# Fitting a nanobody to a Streptomyces DUF2267 protein

A glutamine sits on a helix of our target, a DUF2267 domain-containing protein from Streptomyces. Its side chain can both donate and accept hydrogen bonds, and along the chain it lies between a pair of aspartates and a largely hydrophobic stretch.

The target sequence: MYDQPRPNRATPAMTFDQMLERVRYEGAYPTRERAEAAVRTVLAALGRQLTGDERVDLAQCLPVEAALTLTAQIPDTQHLTGWGFVKDLAARTGVSPAVARWDTGAVLAVVTRLAGPDLLARILRRLPGGYALLFGQAELRRPEPAAA

The starting nanobody: EVQLVESGGRLVRTGGSLRLSCAASGYTSRIALDGWFRQAPGKEREVVAAILPNSDNAWYADSVKGRFTISRDNAKNTVYLQMNSLKPEDTAVYYCARARKFPISLSLAGEWDYWGQGTQVTVSS

The two are predicted to dock like this:
């Protein structure tokens, strides 16, 4: 009998199908296909911006298919703000910024749950300003013991 | 560098069960993914299962889903493949593999960095 990796968190292990169903609910999408498109496009966009250990640690929290989508990207040399992220996503997918913002919010709400607060704080510190709102967070400098 | 050694392959009857082990030794940087491949005679190597090192998040090929379970013991640096309800079609040499970076596709064997020597699994009628 083997010790299992501790499922650590508020969430048990999540399959890709379960992730898509959660995103379908969060985005009120009419079909699994539409939710999957949102997941794949938003995670690809995040993979073009997130680097370093936080990118790898996030991938480790995701279902395998989602992790592959995130990590298949070559990170851009230009670092987008949160608004720039939404505009870039809209441009690449041919949708309005409102649709891109909606998709981003729906997907990143689920990602936030999977990552947990400690990893999310690390991720937000690696990204330019404006991403906290996209992850459904109020402010990067929320009161914890006085941050520098 | 990293050496992977499979064990546990043998002859087993249709419907039987078998567990393969893959022990790793040597220095290792961060590993993104552990996996099991198999290669039947005259066929290309195919990915069977993959697992993230520090979670229960696993992937299975459709042909084995529900019958095979991949697991990992991080303390022993060992990956397992529990194979139940074995069929003659499962006859193959089974290889464990590790990737330092997430591959673009699980099926691209060239994107996996470390490979074991293989262990033969034979499922008789």
């Amino acid at each position: 009998m083997y010790d299992q990796p501790r499922p650590n968190r508020a969430t048990p292990a999540m399959t890709f199908d379960q992730m898509l169903e959660r995103v379908r609910y969060e985005g009120a999408y009419p079909t699994r296909e539409r939710a999957e498109a949102a997941v794949r496009t938003v995670l690809a966009a995040l993979g073009r911006q997130l680097t370093g250990d936080e990118r790898v640690d996030l991938a480790q929290c995701l279902p395998v298919e989602a992790a592959l989508t995130l990590t298949a990207q070559i990170p851009d040399t230009q670092h987008l703000t949160g608004w720039g992220f939404v505009k870039d996503l809209a441009a690449r997918t041919g949708v309005s910024p409102a649709v891109a913002r909606w998709d981003t919010g729906a997907v990143l709400a689920v990602v936030t749950r999977l990552a947990g607060p400690d990893l999310l704080a690390r991720i937000l510190r690696r990204l330019p300003g404006g991403y906290a709102l996209l992850f459904g967070q109020a402010e990067l400098r929320r009161p914890e013991p006085a941050a520098a | 560098e990293v050496q992977l050694v499979e064990s546990g392959g043998r002859l087993v009857r249709t419907g039987g069960s078998l567990r393969l082990s893959c022990a790793a030794s040597g220095y290792t940087s961060r590993i993104a993914l552990d996996g099991w491949f198999r290669q039947a005679p005259g066929k290309e190597r195919e990915v069977v299962a993959a697992i993230l090192p520090n979670s229960d998040n696993a992937w299975y090929a459709d042909s084995v889903k529900g019958r095979f379970t991949i697991s990992r013991d991080n303390a022993k640096n060992t990956v397992y493949l529990q194979m139940n309800s074995l069929k003659p079609e499962d006859t193959a040499v089974y290889y464990c593999a590790r990737a330092r970076k997430f591959p673009i596709s699980l099926s691209l064997a060239g994107e996996w960095d470390y490979w074991g020597q293989g262990t033969q699994v034979t499922v008789s009628s």

That glutamine is target Q60. In the starting design, the binder's A32 makes a backbone hydrogen bond to it, while L52 and P53 rest against it. The binder's R30 forms a salt bridge with target D53, and its L52, W59, F102, P103 and L106 cover the hydrophobic patch around target V64 and L68.

Numbering runs sequentially along each chain, with no antibody scheme, and residues belong to the binder unless marked as the target's. Each mutant is built on the running best and compared with it. All structures and binding outcomes here come from computation, not experiment.

1. S55->H and A58->M enlarge two CDR2 residues that only graze target Q60 and V64, respectively. The prediction for this pair is strongly affinity-reducing, and the starting design stays. The mutant cannot be placed reliably on the target. The larger side chains may crowd the interface, though either could be responsible.

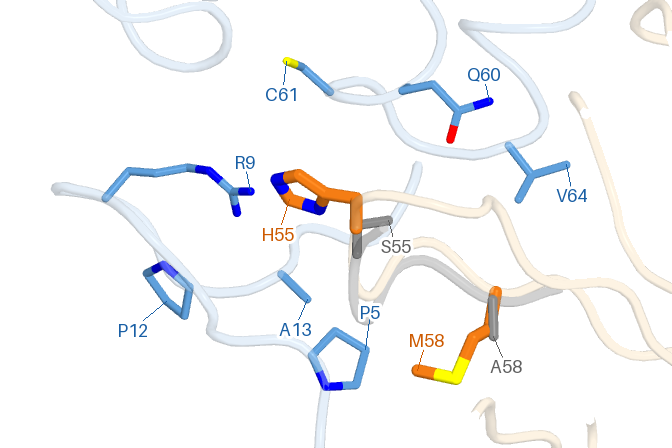
S55->H and A58->M overlaid on the earlier pose near target Q60, C61 and V64, with old side chains in gray, new ones in orange and target residues in blue. These views use one predicted model apiece and draw its polar contacts as dashes; the text follows the consensus of the predictions, so the two can differ.

2. S55->R comes with P103->S in CDR3. The serine brushes target Q60, and the proline lies against target L68. In comparison to the running best, this binder shows a large predicted loss of affinity, and it is dropped. Its position on the target is uncertain. Bulk at 55 could again be the trouble, as could a polar residue facing the target's leucine.

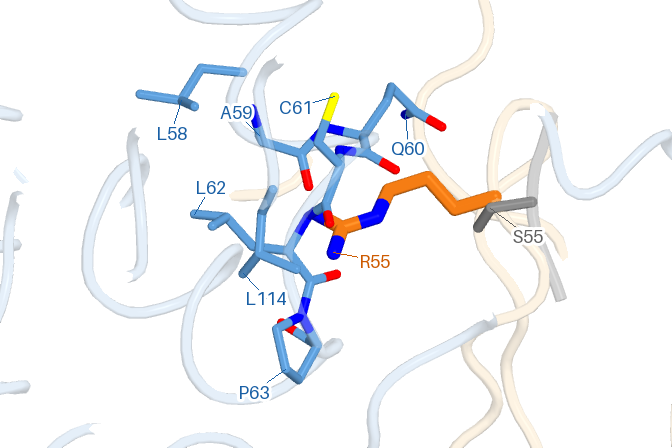
S55->R overlaid on the earlier pose, beside target Q60, C61 and L62.

3. S55->T is paired with F102->V. While S55 just reaches target Q60, F102 in CDR3 spreads across target A59, A67, L68 and T71. With both mutations in place, the binder is predicted to fall far short of the running best. No dependable pose emerges. Valine probably cannot cover what the aromatic ring does, but all three mutants so far also change S55, so the causes remain entangled.

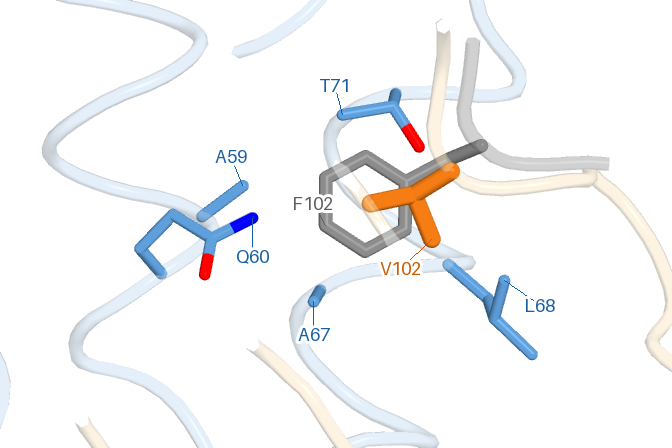
F102->V overlaid on the earlier pose, among target A59, A67, L68 and T71.

4. L52->I and P53->S alter neighbors in CDR2. Both original residues lean on target Q60, and L52 also meets target V64. Predicted binding moves upward, and this mutant becomes the running best. I52 keeps both of leucine's partners, S53 only skims target Q60, and A32 loses its backbone hydrogen bond. These contacts do not explain the gain, although isoleucine's shape may fit better.

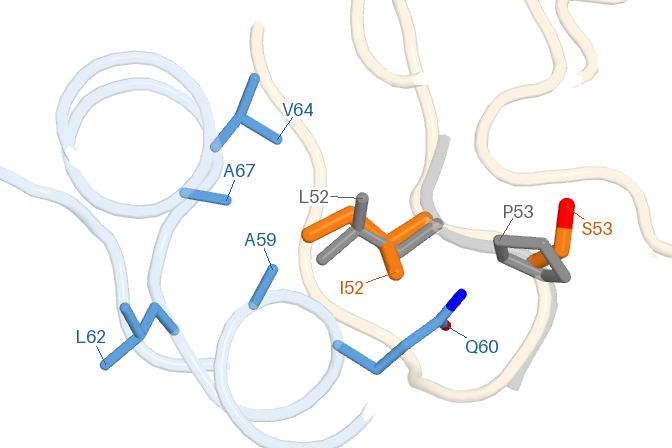
L52->I and P53->S with target Q60, L62 and V64.

5. P103->D puts a negative charge in place of the proline that sits on target L68. The computed outcome is a large loss of binding, so proline stays. The mutant has no trustworthy pose. Burying a carboxylate against leucine is probably costly, and CDR3 may also miss the rigidity of proline.

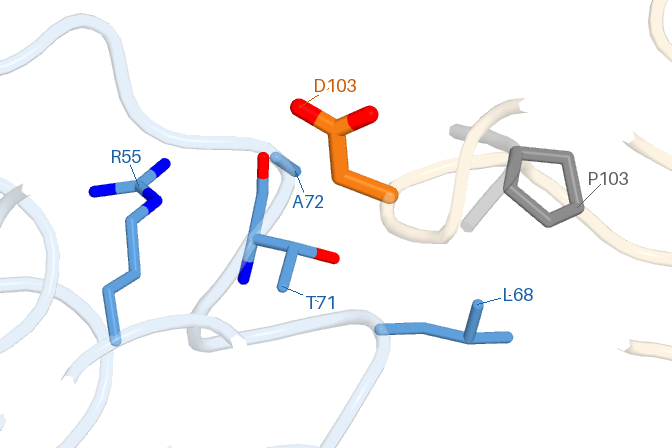
P103->D overlaid on the earlier pose, near target L68, T71 and A72.

6. D56->G removes a CDR2 side chain that rests on target A13, and L106->I reshapes a CDR3 side chain that covers target V64 and L68. The pair is predicted to be affinity-reducing and is not kept. G56 makes no lasting contact, I106 only grazes its two partners, and N57 loses its contact with target P63. Looser packing is a plausible cause, and either mutation could contribute.

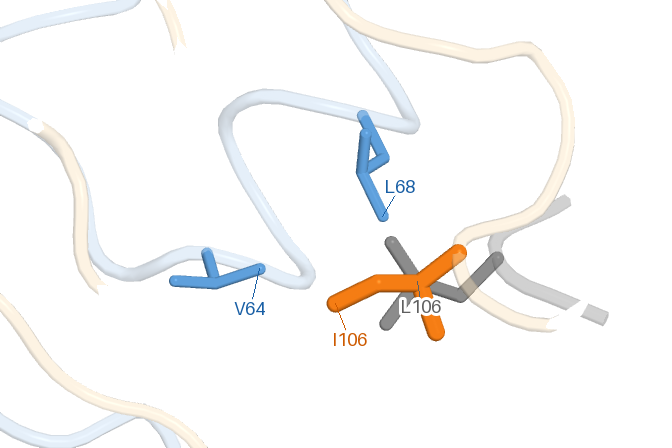
L106->I facing target V64 and L68.

7. S53->Y is combined with L106->I. The serine lightly touches target Q60, and the leucine lies across target V64 and L68. Compared with the running best, the binder shows a large loss of modelled affinity, and both mutations are discarded. No reliable pose is found. The drop is steeper than in mutant 6, which shares L106->I, hinting that tyrosine is hard to accommodate at 53.

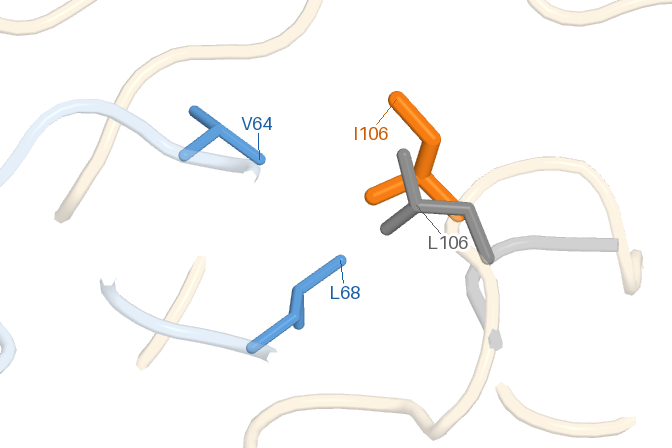
L106->I in this mutant, beside target V64 and L68.

8. R30->W and N57->S replace two polar contacts. In the running best, R30 in CDR1 forms a salt bridge with target D57. The binder's N57, in CDR2, hydrogen bonds to the backbone of target M14, C61 and L62 and nestles against target L62 and P63. With these mutations, the binder is expected to underperform the running best by a wide margin. W30 gives up the salt bridge for glancing contacts with target Q4, P5, R6, V56 and Q60, while S57 bonds only to target L62. Both losses probably matter, since tryptophan has no charge and serine lacks the reach of asparagine's amide.

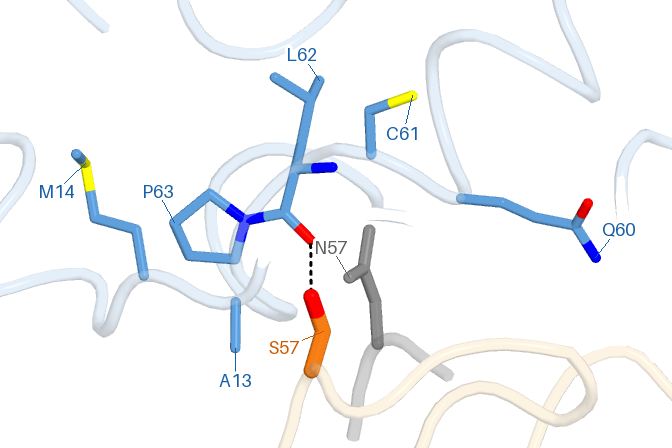
N57->S with target M14, C61, L62 and P63.

9. N57->Y changes only the asparagine that bonds to the backbone of target M14, C61 and L62. Predicted binding heads sharply downward, and N57 is retained. The mutant's pose is unresolved. A small amide can donate and accept hydrogen bonds close to a backbone, and a large ring probably cannot reproduce that geometry.

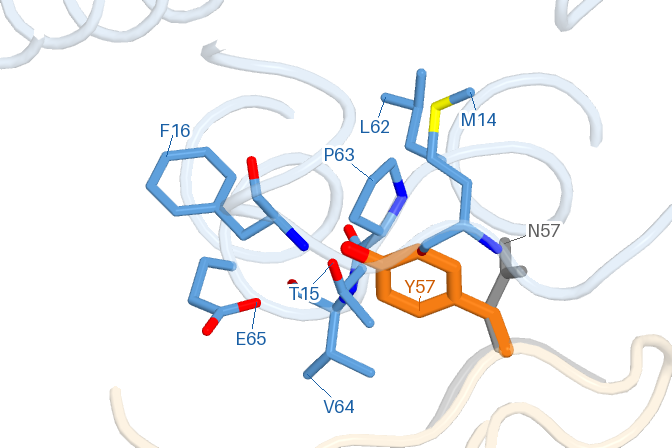
N57->Y overlaid on the earlier pose, near target M14, L62 and P63.

10. A32->L in CDR1 and N54->Q in CDR2 lengthen two side chains. A32 now only brushes target Q60, while N54 rests on that glutamine and makes a backbone hydrogen bond to it. The computed outcome is a gain in binding, and both mutations join the running best. L32 reaches target V56, and Q54 stays against target Q60 without the hydrogen bond. The new hydrophobic contact is an appealing explanation, but neither mutation is tested alone.

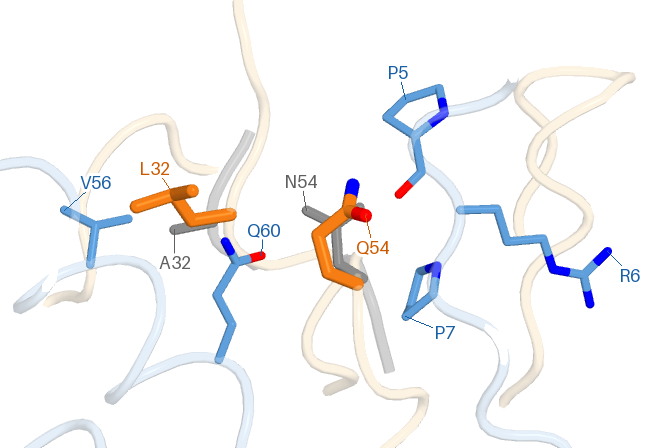
N54->Q and A32->L with target V56 and Q60.

11. R30->H and L32->S change the CDR1 residues that pair with target D57 and lean on target V56, respectively. The prediction is strongly affinity-reducing, so neither is kept. H30 skims target V56 and Q60, and S32 makes only slight contact with target Q60. Histidine is shorter than arginine and mostly uncharged, and serine offers little hydrophobic surface, so the loop likely loses two footholds at once.

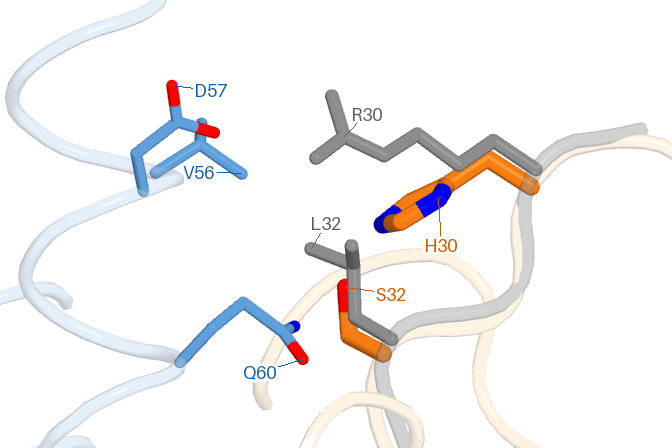
R30->H and L32->S with target V56, D57 and Q60.

12. L32->G removes the side chain on target V56, and W59->Y shrinks the CDR2 ring that lies over target V64 and E65. Relative to the running best, the binder shows a large predicted loss of affinity and is set aside. G32 hardly reaches target Q60, and Y59 holds target V64 but not E65. Q54 gains a backbone hydrogen bond to target Q60, apparently too little to offset the lost packing.

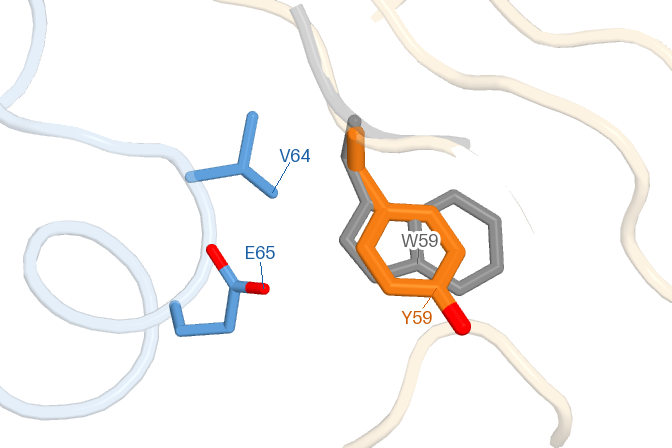
W59->Y beside target V64 and E65.

13. I52->N swaps the isoleucine against target Q60 and V64 for a polar residue of similar size. With it in place, the binder is predicted to trail the running best badly, and I52 stays. The mutant has no convincing pose. The likely problem is that an amide must give up water here, and the target's valine side chain offers no hydrogen bond in return.

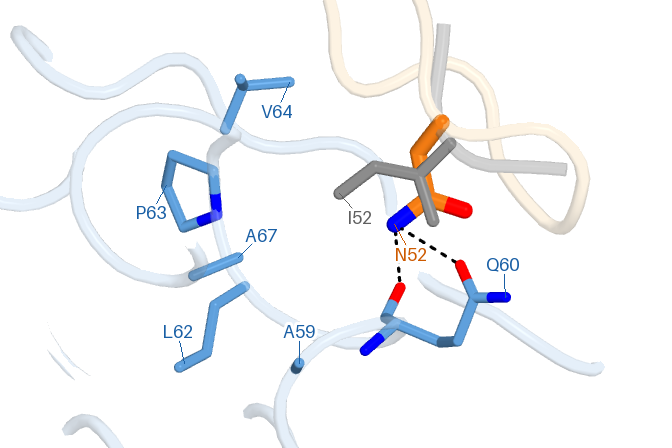
I52->N among target Q60, L62 and V64.

14. S53->P restores the starting proline at a position that now has no steady contact with the target. The direction of predicted binding is upward, making this the running best. P53 makes no steady contact either, but L32 now rests on target Q60 as well. The benefit seems indirect, perhaps through a stiffer CDR2. It also hints that I52 drove the gain in mutant 4, although the background has since changed.

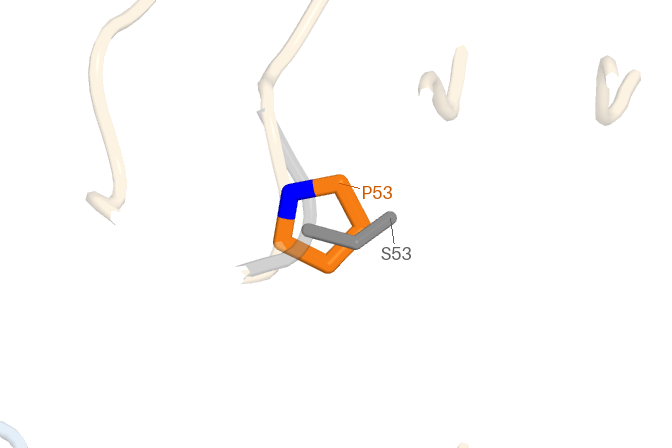
S53->P, with no target residue close enough to be drawn.

15. D56->G, on its own, removes a side chain that now only grazes target R9 and A13. The modelled outcome is no real change in binding, and the running best keeps D56. Glycine makes no lasting contact, and the pose shifts. The aspartate appears to add little, which points to L106->I as the likelier liability in mutant 6, albeit in a different background.

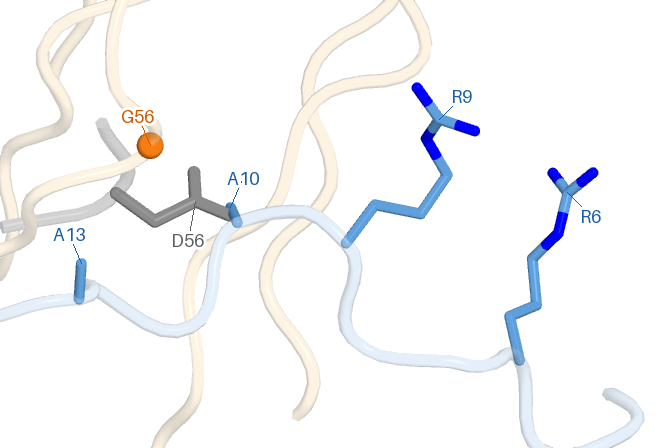
D56->G near target R6, R9, A10 and A13.

16. I52->V trims the residue touching target Q60 and V64, and Q54->R replaces a glutamine that lies against target Q60. Together they are predicted to be affinity-reducing, and neither is carried forward. Both new residues contact target Q60, and R54 adds a salt bridge with target D57, but V52 no longer reaches target V64. The lost hydrophobic contact may outweigh a charge pair with an aspartate that R30 already engages.

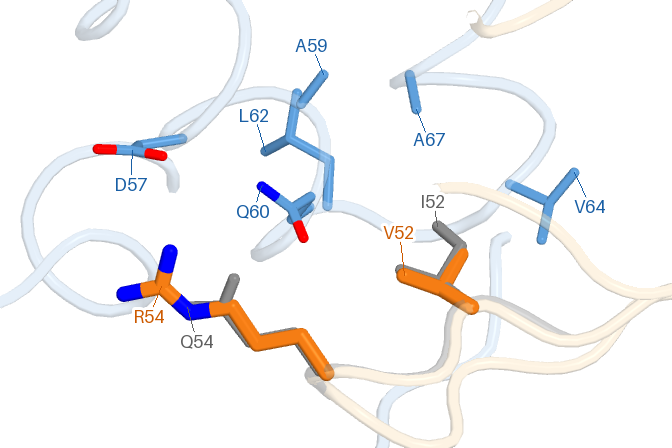
I52->V and Q54->R with target D57, Q60 and V64.

17. I52->P puts proline in place of the isoleucine spanning target Q60 and V64. In comparison to the running best, the binder shows a large loss of computed affinity, so isoleucine remains. The mutant cannot be positioned with confidence. Proline has less reach and no backbone NH, so it may both weaken the packing and distort the start of CDR2.

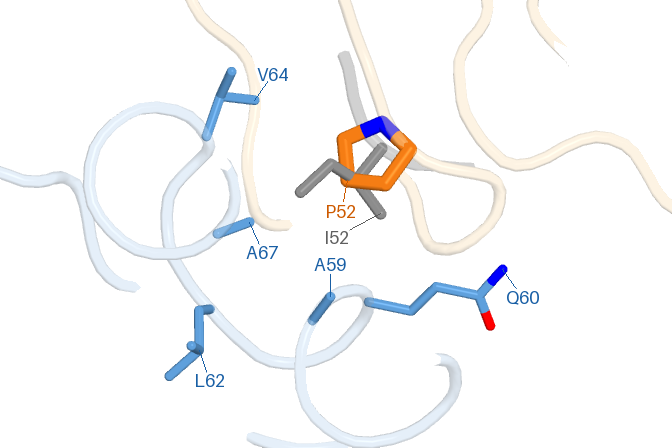
I52->P among target Q60, L62 and V64.

The best design overall is mutant 14, which has a confidently modelled interface and is predicted to bind far better than the start. It carries A32->L, L52->I and N54->Q, with position 53 back at its original proline.

Its sequence: EVQLVESGGRLVRTGGSLRLSCAASGYTSRILLDGWFRQAPGKEREVVAAIIPQSDNAWYADSVKGRFTISRDNAKNTVYLQMNSLKPEDTAVYYCARARKFPISLSLAGEWDYWGQGTQVTVSS

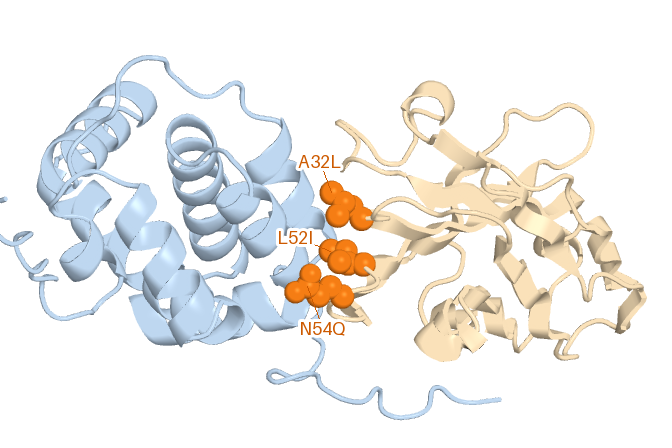
The whole final complex, with the target in pale blue, the binder in pale orange and the side chains that differ from the start as orange spheres.

So what does this target want? The predictions favor a binder that surrounds target Q60 and covers the hydrophobic surface beside it. Isoleucine is the preferred residue among those tried at 52, where it spans target Q60 and V64. Leucine at 32 reaches target V56 and Q60, and tryptophan at 59 covers target V64 and E65. In CDR3, the aromatic F102 and the nonpolar P103 and L106 gather around target L68. The evidence for 32, 59, 102 and 106 comes from paired mutations, so their individual shares are uncertain.

Around that core, the predictions favor well-placed polar groups. Arginine at 30 pairs with target D57 and hydrogen bonds to target Q60, and Q54 rests against the same glutamine. A small serine at 55 hydrogen bonds with target R9 and Q60, while asparagine at 57 engages the backbone of target M14, C61 and L62. Proline is preferred at 53 even without a steady contact, and 56 tolerates glycine.

The predictions argue against shrinking the hydrophobic side chains, placing polar residues at 52 or 103, putting proline at 52, and adding bulk at 53, 55 or 57. In these mutants, an extra salt bridge or hydrogen bond is not predicted to make up for lost hydrophobic packing.